# Shaping a minibinder against a TusA family sulfurtransferase

Our target is a sulfurtransferase of the TusA family, from Gammaproteobacteria. The site we are looking at is mostly helical, with a few loop residues, and mixes nonpolar side chains with charged ones.

Here is the target: MPEPKQEVPLLDLSGLNCPLPVLKTKAALARMRPGDRLQVLVTHPDSVREFEVLCRGGEVEMLDFEHSDQGYSYLLRKRK

And here is our starting binder, 77 residues long: PILKFLKDLFKLMGDKKAEELAEKYEDDYEDEFDENEDVRDAWEDLLEKIEEINSVQEIKDEMYDFLEKNVKRVKNN

Predicted structure:
């Protein structure tokens, strides 16, 4: 049976205000292994700066970022 | 490291007193926290609660409770 391409877990944090999106993202990443990926959905615009700061810490990298009428999508990879 | 993570979370939440307390315990007990299986089990439970709770104050209360209980645990061993 063919397996589909690598699945990326989705963490839907729509509707949550800061600092909850980064808090919950950090908690989810703590339970993951280095190299694992996580997609995070957030609607609050202040999240752009907060996720930028998160990624500057070096423990996580941002692989992709999208802004649409539905909000913000962050594709992250745990580095350490 | 568990205590560094808590310190960083308290800083993110703007709780300076809790950040300083976690930093003090990090200096004294970081290895003991990371190596104790009972502490690590409680840590996994805390992470699950953080993922489920949508109140910053309730998350802080759980983090305080975790910190106090597990400092006592490592001091008694």
């Amino acid at each position: 049976m063919p397996e589909p391409k690598q699945e990326v877990p989705l963490l839907d944090l729509s509707g949550l205000n800061c600092p909850l999106p980064v808090l919950k993202t950090k908690a989810a990443l703590a339970r993951m292994r280095p190299g694992d990926r996580l997609q995070v959905l957030v609607t609050h615009p202040d999240s752009v700066r907060e996720f930028e700061v998160l990624c500057r810490g070096g423990e996580v990298e941002m692989l992709d970022f999208e802004h649409s009428d539905q909000g913000y999508s962050y594709l992250l990879r745990k580095r350490k | 490291p568990i205590l560094k993570f808590l310190k960083d979370l308290f800083k993110l939440m703007g709780d300076k007193k809790a950040e300083e307390l976690a930093e003090k315990y990090e200096d004294d007990y970081e290895d003991e926290f990371d190596e104790n299986e009972d502490v690590r089990d409680a840590w996994e439970d805390l992470l699950e609660k953080i993922e489920e709770i949508n109140s910053v104050q309730e998350i802080k209360d759980e983090m305080y409770d975790f910190l106090e209980k597990n400092v006592k645990r490592v001091k008694n061993n």

The target's site includes L20, V22, L23, K24, K26, A27, A28, A30 and R31 in helices, and L16, P19 and E59 in loops. The binder meets it with helices 1, 3 and 4 and a loop.

Every structure and every effect on binding here comes from computation, with nothing measured at the bench. Each step makes substitutions in the parent sequence, meaning the best design so far. Substitutions are always in the binder.

## L47→K

We begin in helix 3, where L47 rests on the target's A27, A30 and R31. The L47→K change is predicted to hurt binding. Lysine loses A27, and the binder's E44 loses its salt bridge to R31. A positive charge probably sits poorly beside two alanines and an arginine, so we keep leucine.

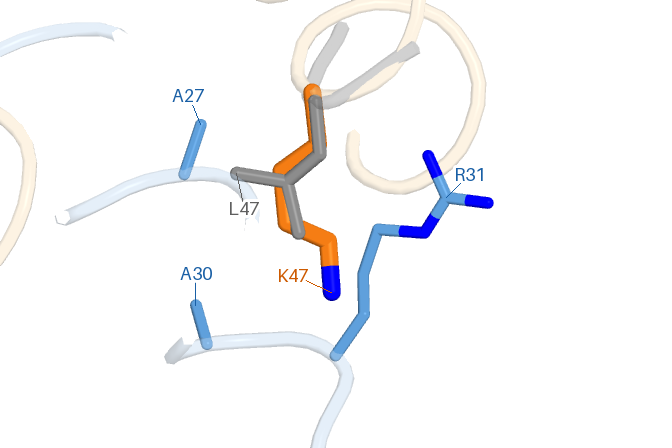
L47→K by the target's A27, A30 and R31, with the old side chain gray, the new one orange and target residues blue. Here and below, any dashes link polar atoms that lie close in one sampled model; a bond that most other predictions lack is treated as absent in the text.

## E48→R + I50→L + V56→L

E48 forms a salt bridge with the target's R31, I50 touches A27 and makes a backbone hydrogen bond to K24, and V56 covers P19 and L20. After these substitutions, predicted affinity is about the same. Arginine lies against R31 despite their like charges, the A27 and L20 contacts go, and the binder's L12 reaches P19. Gains and losses may cancel; the parent sequence stays.

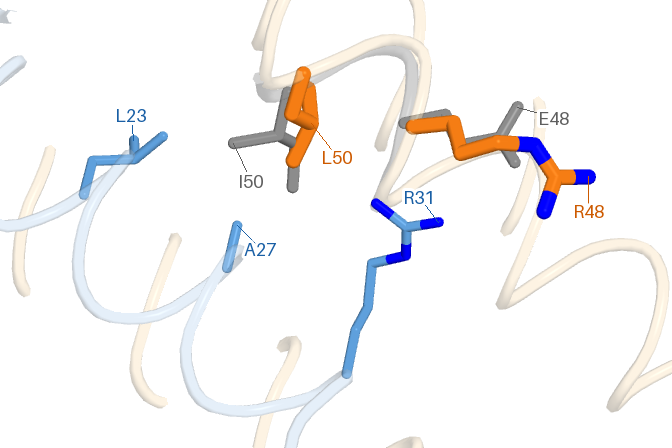
I50→L and E48→R near the target's L23, A27 and R31.

## L12→M + I53→Y + I59→N

L12 lies against the target's V22 and L23, I53 makes a backbone hydrogen bond to K24, and I59 grazes L20 and L23. Relative to the parent sequence, modelled binding deteriorates sharply. No reliable binding position emerges, so we cannot single out a cause, and we drop all three.

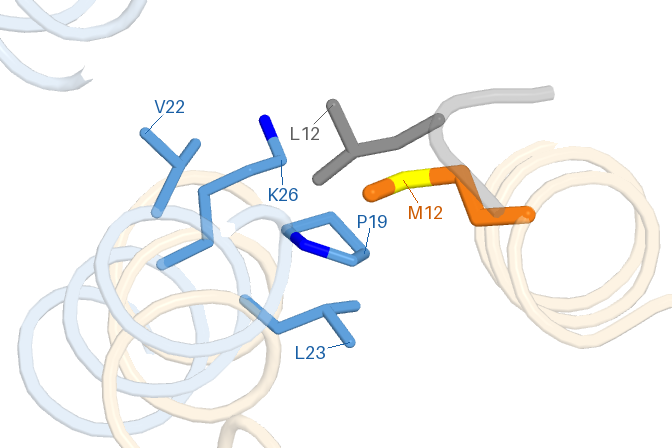
L12→M, laid onto the earlier design's pose, with the target's P19, V22, L23 and K26.

## M13→Y + E51→L + N54→W

M13 touches the target's L23. E51 contacts A28, pairs with R31 and makes a backbone hydrogen bond to K24, which N54 also hydrogen-bonds. This combination is predicted to hurt binding badly. Again the binder cannot be placed with confidence. Two new aromatic side chains might crowd the interface, but their effects are not separated, and the set is discarded.

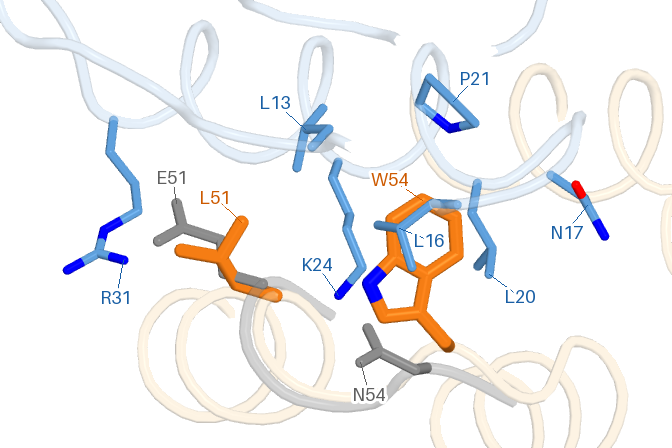
E51→L and N54→W, laid onto the earlier design's pose, with target residues including L20, K24 and R31.

## E48→G

Now E48, a salt-bridge partner of the target's R31, is replaced alone. After E48→G, computed affinity is essentially unchanged. Glycine hardly reaches R31, and the binder's L12 slips off L23. That salt bridge seems to contribute little, though with no gain we retain glutamate.

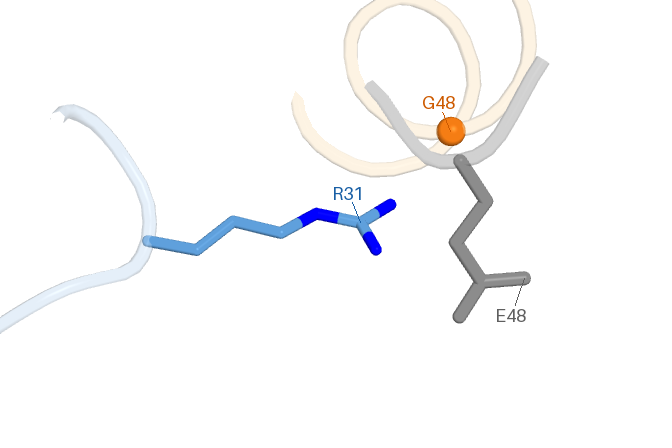
E48→G beside the target's R31.

## L9→M

In helix 1, L9 sits against the target's L23 and K26. Compared with the parent sequence, predicted binding improves. Methionine keeps both contacts, and the binder's D8 now leans on K26 and forms a salt bridge with it. Perhaps the flexible, unbranched side chain lets the helix settle more favorably. This becomes our parent sequence.

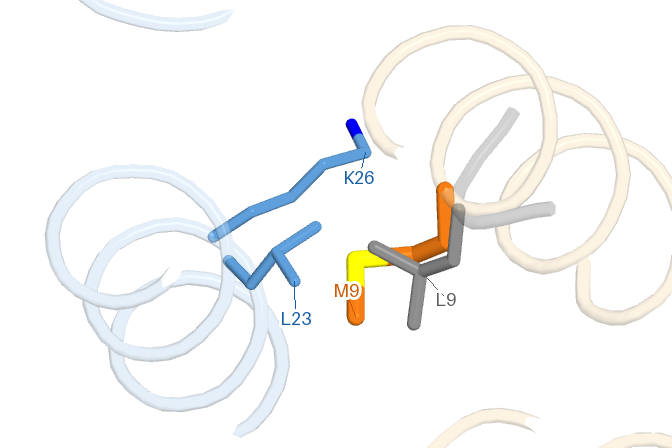
L9→M with the target's L23 and K26.

## L47→F

We return to L47 and its patch on the target, A27, A30 and R31. The L47→F change is expected to weaken binding. Phenylalanine touches the same three residues, but the binder's E48 loses its bridge to R31. Since that bridge looked dispensable, the contacts don't really explain this; the ring may be too bulky. Leucine stays.

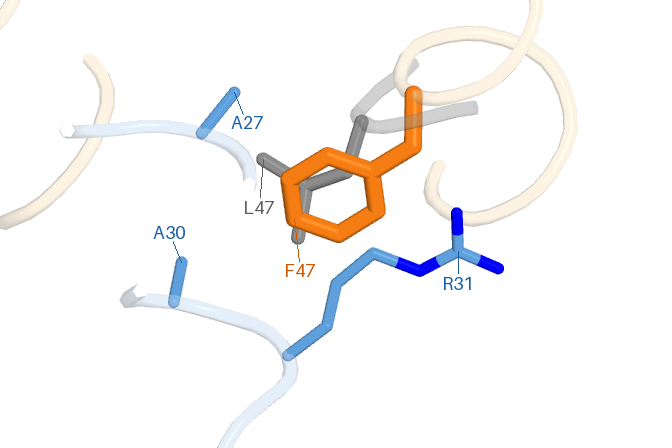
L47→F against the target's A27, A30 and R31.

## F5→V + M9→E + E51→Y

F5 covers the target's K26, A27 and A30, M9 meets L23 and K26, and E51 engages K24 and R31. After these substitutions, predicted affinity is far lower. We get no trustworthy arrangement of the complex. Reduced nonpolar contact along helix 1 could contribute, but three things change at once, and none is kept.

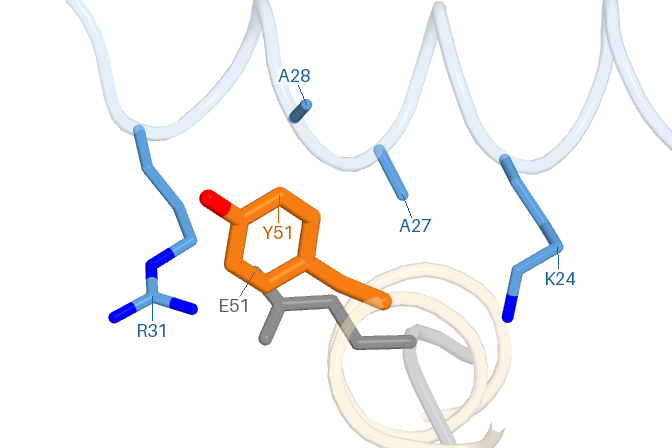
E51→Y near the target's K24, A27, A28 and R31.

## M9→E

Here we isolate one of those substitutions, at M9, the neighbor of the target's L23 and K26. Against the parent sequence, modelled binding deteriorates. Glutamate still touches both and forms a salt bridge to K26, while the binder's D8 loses its own. So we mostly trade one bridge for another, and likely pay for putting charge against a leucine. Methionine remains.

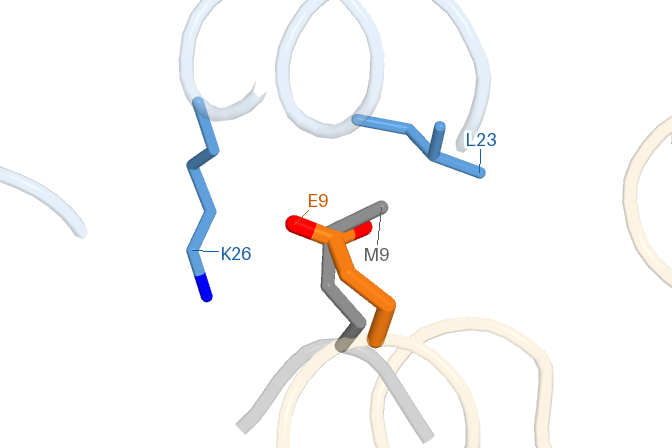
M9→E beside the target's L23 and K26.

## D8→E + L12→I + E51→L

D8 pairs with the target's K26, close to the like-charged E59. L12 touches V22 and L23, and E51 has its backbone bond to K24 and salt bridge to R31. This combination is predicted to help binding.

E8 keeps the K26 bridge, and I12 contacts L23 and K26. L51 preserves the backbone bond and lies across K24, A27, A28 and R31, while both E48's and E51's bridges to R31 disappear. Lysine and arginine have long nonpolar stems, so broader hydrophobic contact is a plausible reason, though no single substitution can take the credit. Notice that E51→L also appeared in a set that fared badly. All three enter the parent sequence.

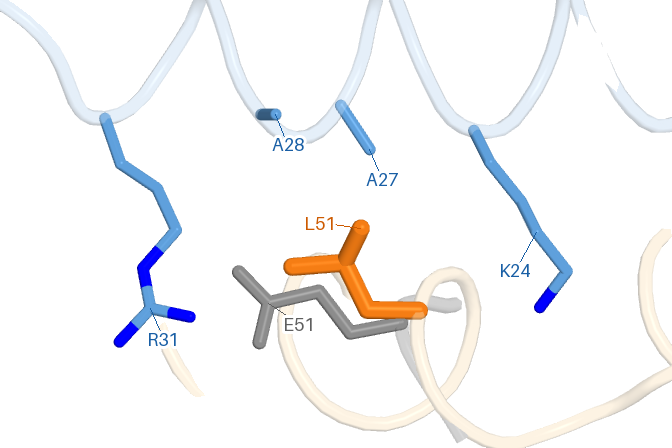
E51→L with the target's K24, A27, A28 and R31.

## I12→Q + E44→I + L47→H

I12 rests on the target's L23 and K26, E44 just brushes R31, and L47 covers A27, A30 and R31. After these substitutions, computed affinity is much lower. Q12 only grazes P19, I44 finds no stable partner, and H47 retains just A27. The binder's F5 also leaves A27 and A30, and its K4 loses a salt bridge to the target's E59. Making two nonpolar contact residues polar probably loosens both helices, and we reject the set.

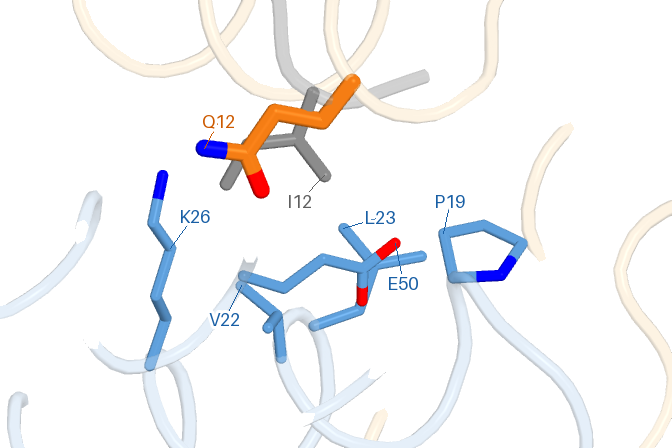
I12→Q near the target's P19, V22, L23, K26 and E50.

## I59→L

The binder's I59, in helix 4, scarcely reaches the target's L20. Relative to the parent sequence, predicted binding holds about steady. Leucine skims L20 and L23, and the binder's E48 regains its bridge to R31. This position looks too peripheral for such a mild swap to matter, so isoleucine stays.

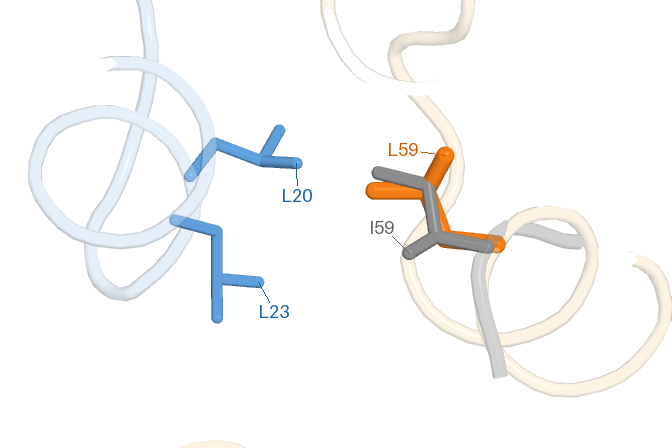
I59→L by the target's L20 and L23.

## E8→K

E8 sits between two target charges, bridging to K26 with E59 nearby. The E8→K change is predicted to hurt binding severely. The whole binder shifts: K8 lands on the target's V53, F5 moves from A27 and A30 to V22 and L23, and K4 loses the target's E59. Repulsion from K26 is a likely cause, and we keep glutamate.

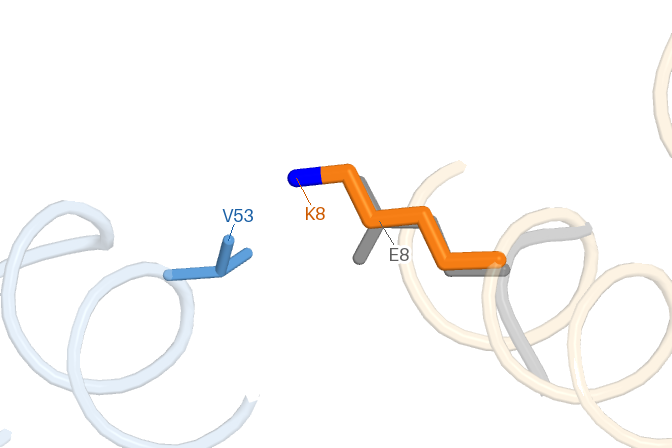
E8→K with the target's V53, the old binder laid onto the new pose.

## F5→L

F5 spreads its ring over the target's K26, A27 and A30. After F5→L, modelled affinity is about the same. Leucine makes only glancing contact with K26 and A30, but the binder's M9 picks up A27, and its I50 and I59 pick up L23. Neighbors appear to compensate, and the parent sequence stands.

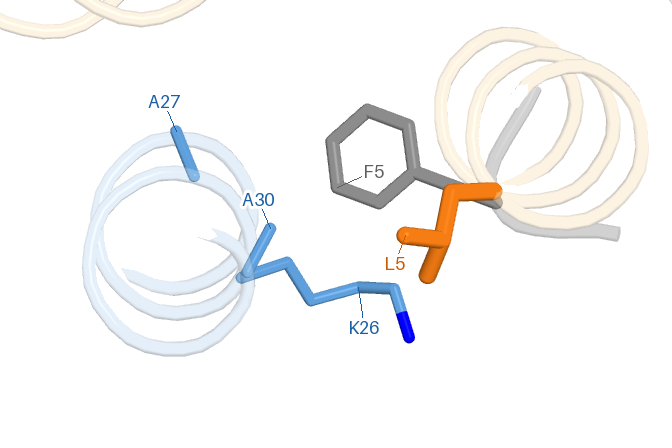
F5→L beside the target's K26, A27 and A30.

## I50→V

I50 touches the target's A27 and makes a backbone hydrogen bond to K24. Compared with the parent sequence, predicted binding is practically unchanged. Valine preserves both interactions, so isoleucine's extra carbon seems to add little. We leave I50 in place.

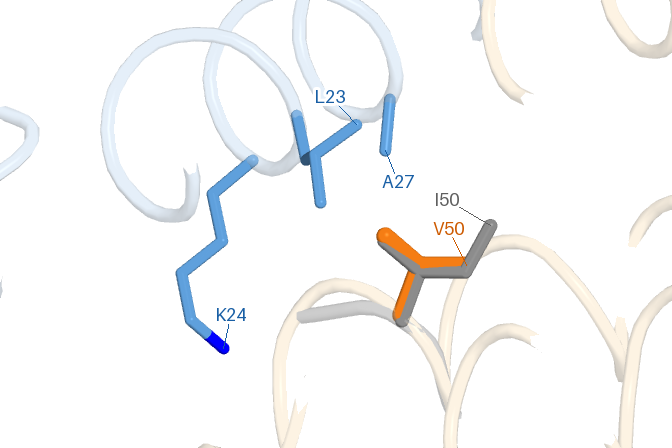
I50→V near the target's L23, K24 and A27.

## L47→A

Now we shorten L47, which spans the target's A27, A30 and R31. The L47→A change is expected to weaken binding. Alanine reaches only R31, though the binder's W43 now touches A30. With lysine and phenylalanine also predicted to be worse, the patch seems to prefer a medium-sized nonpolar side chain. We keep leucine.

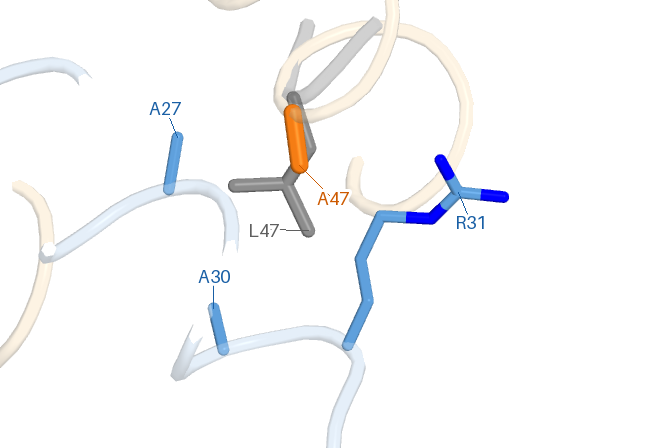
L47→A with the target's A27, A30 and R31.

## F5→N

Back at F5, a polar amide replaces the ring lying on the target's K26, A27 and A30. After F5→N, computed affinity stays roughly level. Asparagine hydrogen-bonds to K26, while the binder's M9 gains A27, E8 leans on K26 and E44 bridges to R31. As with leucine, neighbors may make up the difference, and we retain phenylalanine.

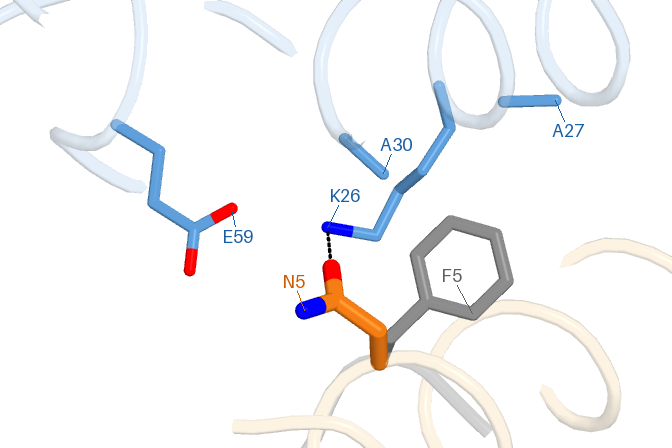
F5→N near the target's K26, A27, A30 and E59.

## What this target wants from a binder

Our best design carries D8→E + L9→M + L12→I + E51→L. It is predicted to bind far better than the starting binder, and its interface is modelled with confidence.

Here is its sequence: PILKFLKEMFKIMGDKKAEELAEKYEDDYEDEFDENEDVRDAWEDLLEKILEINSVQEIKDEMYDFLEKNVKRVKNN

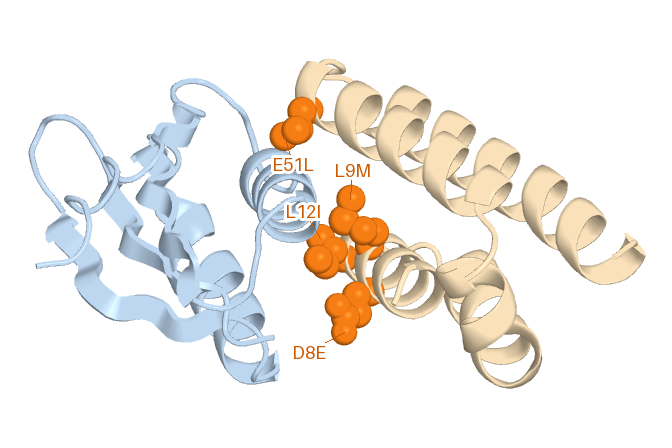
The final complex, with the target pale blue, the binder pale orange and side chains that differ from the start as orange spheres.

The predictions favor nonpolar side chains around the target's L23 and the stem of K26, supplied by the binder's M9, I12 and M13. They also favor an acid at binder position 8, facing K26. Along helix 3, they favor leucine at 47 over the target's A27, A30 and R31. Leucine at 51 extends that nonpolar cover, although its support, like that for I12, comes from a combined step.

In the model, the target's K24 is held by backbone hydrogen bonds from binder positions 50, 51 and 53, plus a hydrogen bond from N54. The binder's V56 covers P19 and L20, and its K4 pairs with the target's E59.

There appears to be latitude at binder positions 5 and 48, room for conservative swaps at 50 and 59, and little need for salt bridges to the target's R31. What the predictions warn against is lysine at binder position 8, glutamate at 9, and a positively charged, aromatic or very small side chain at 47.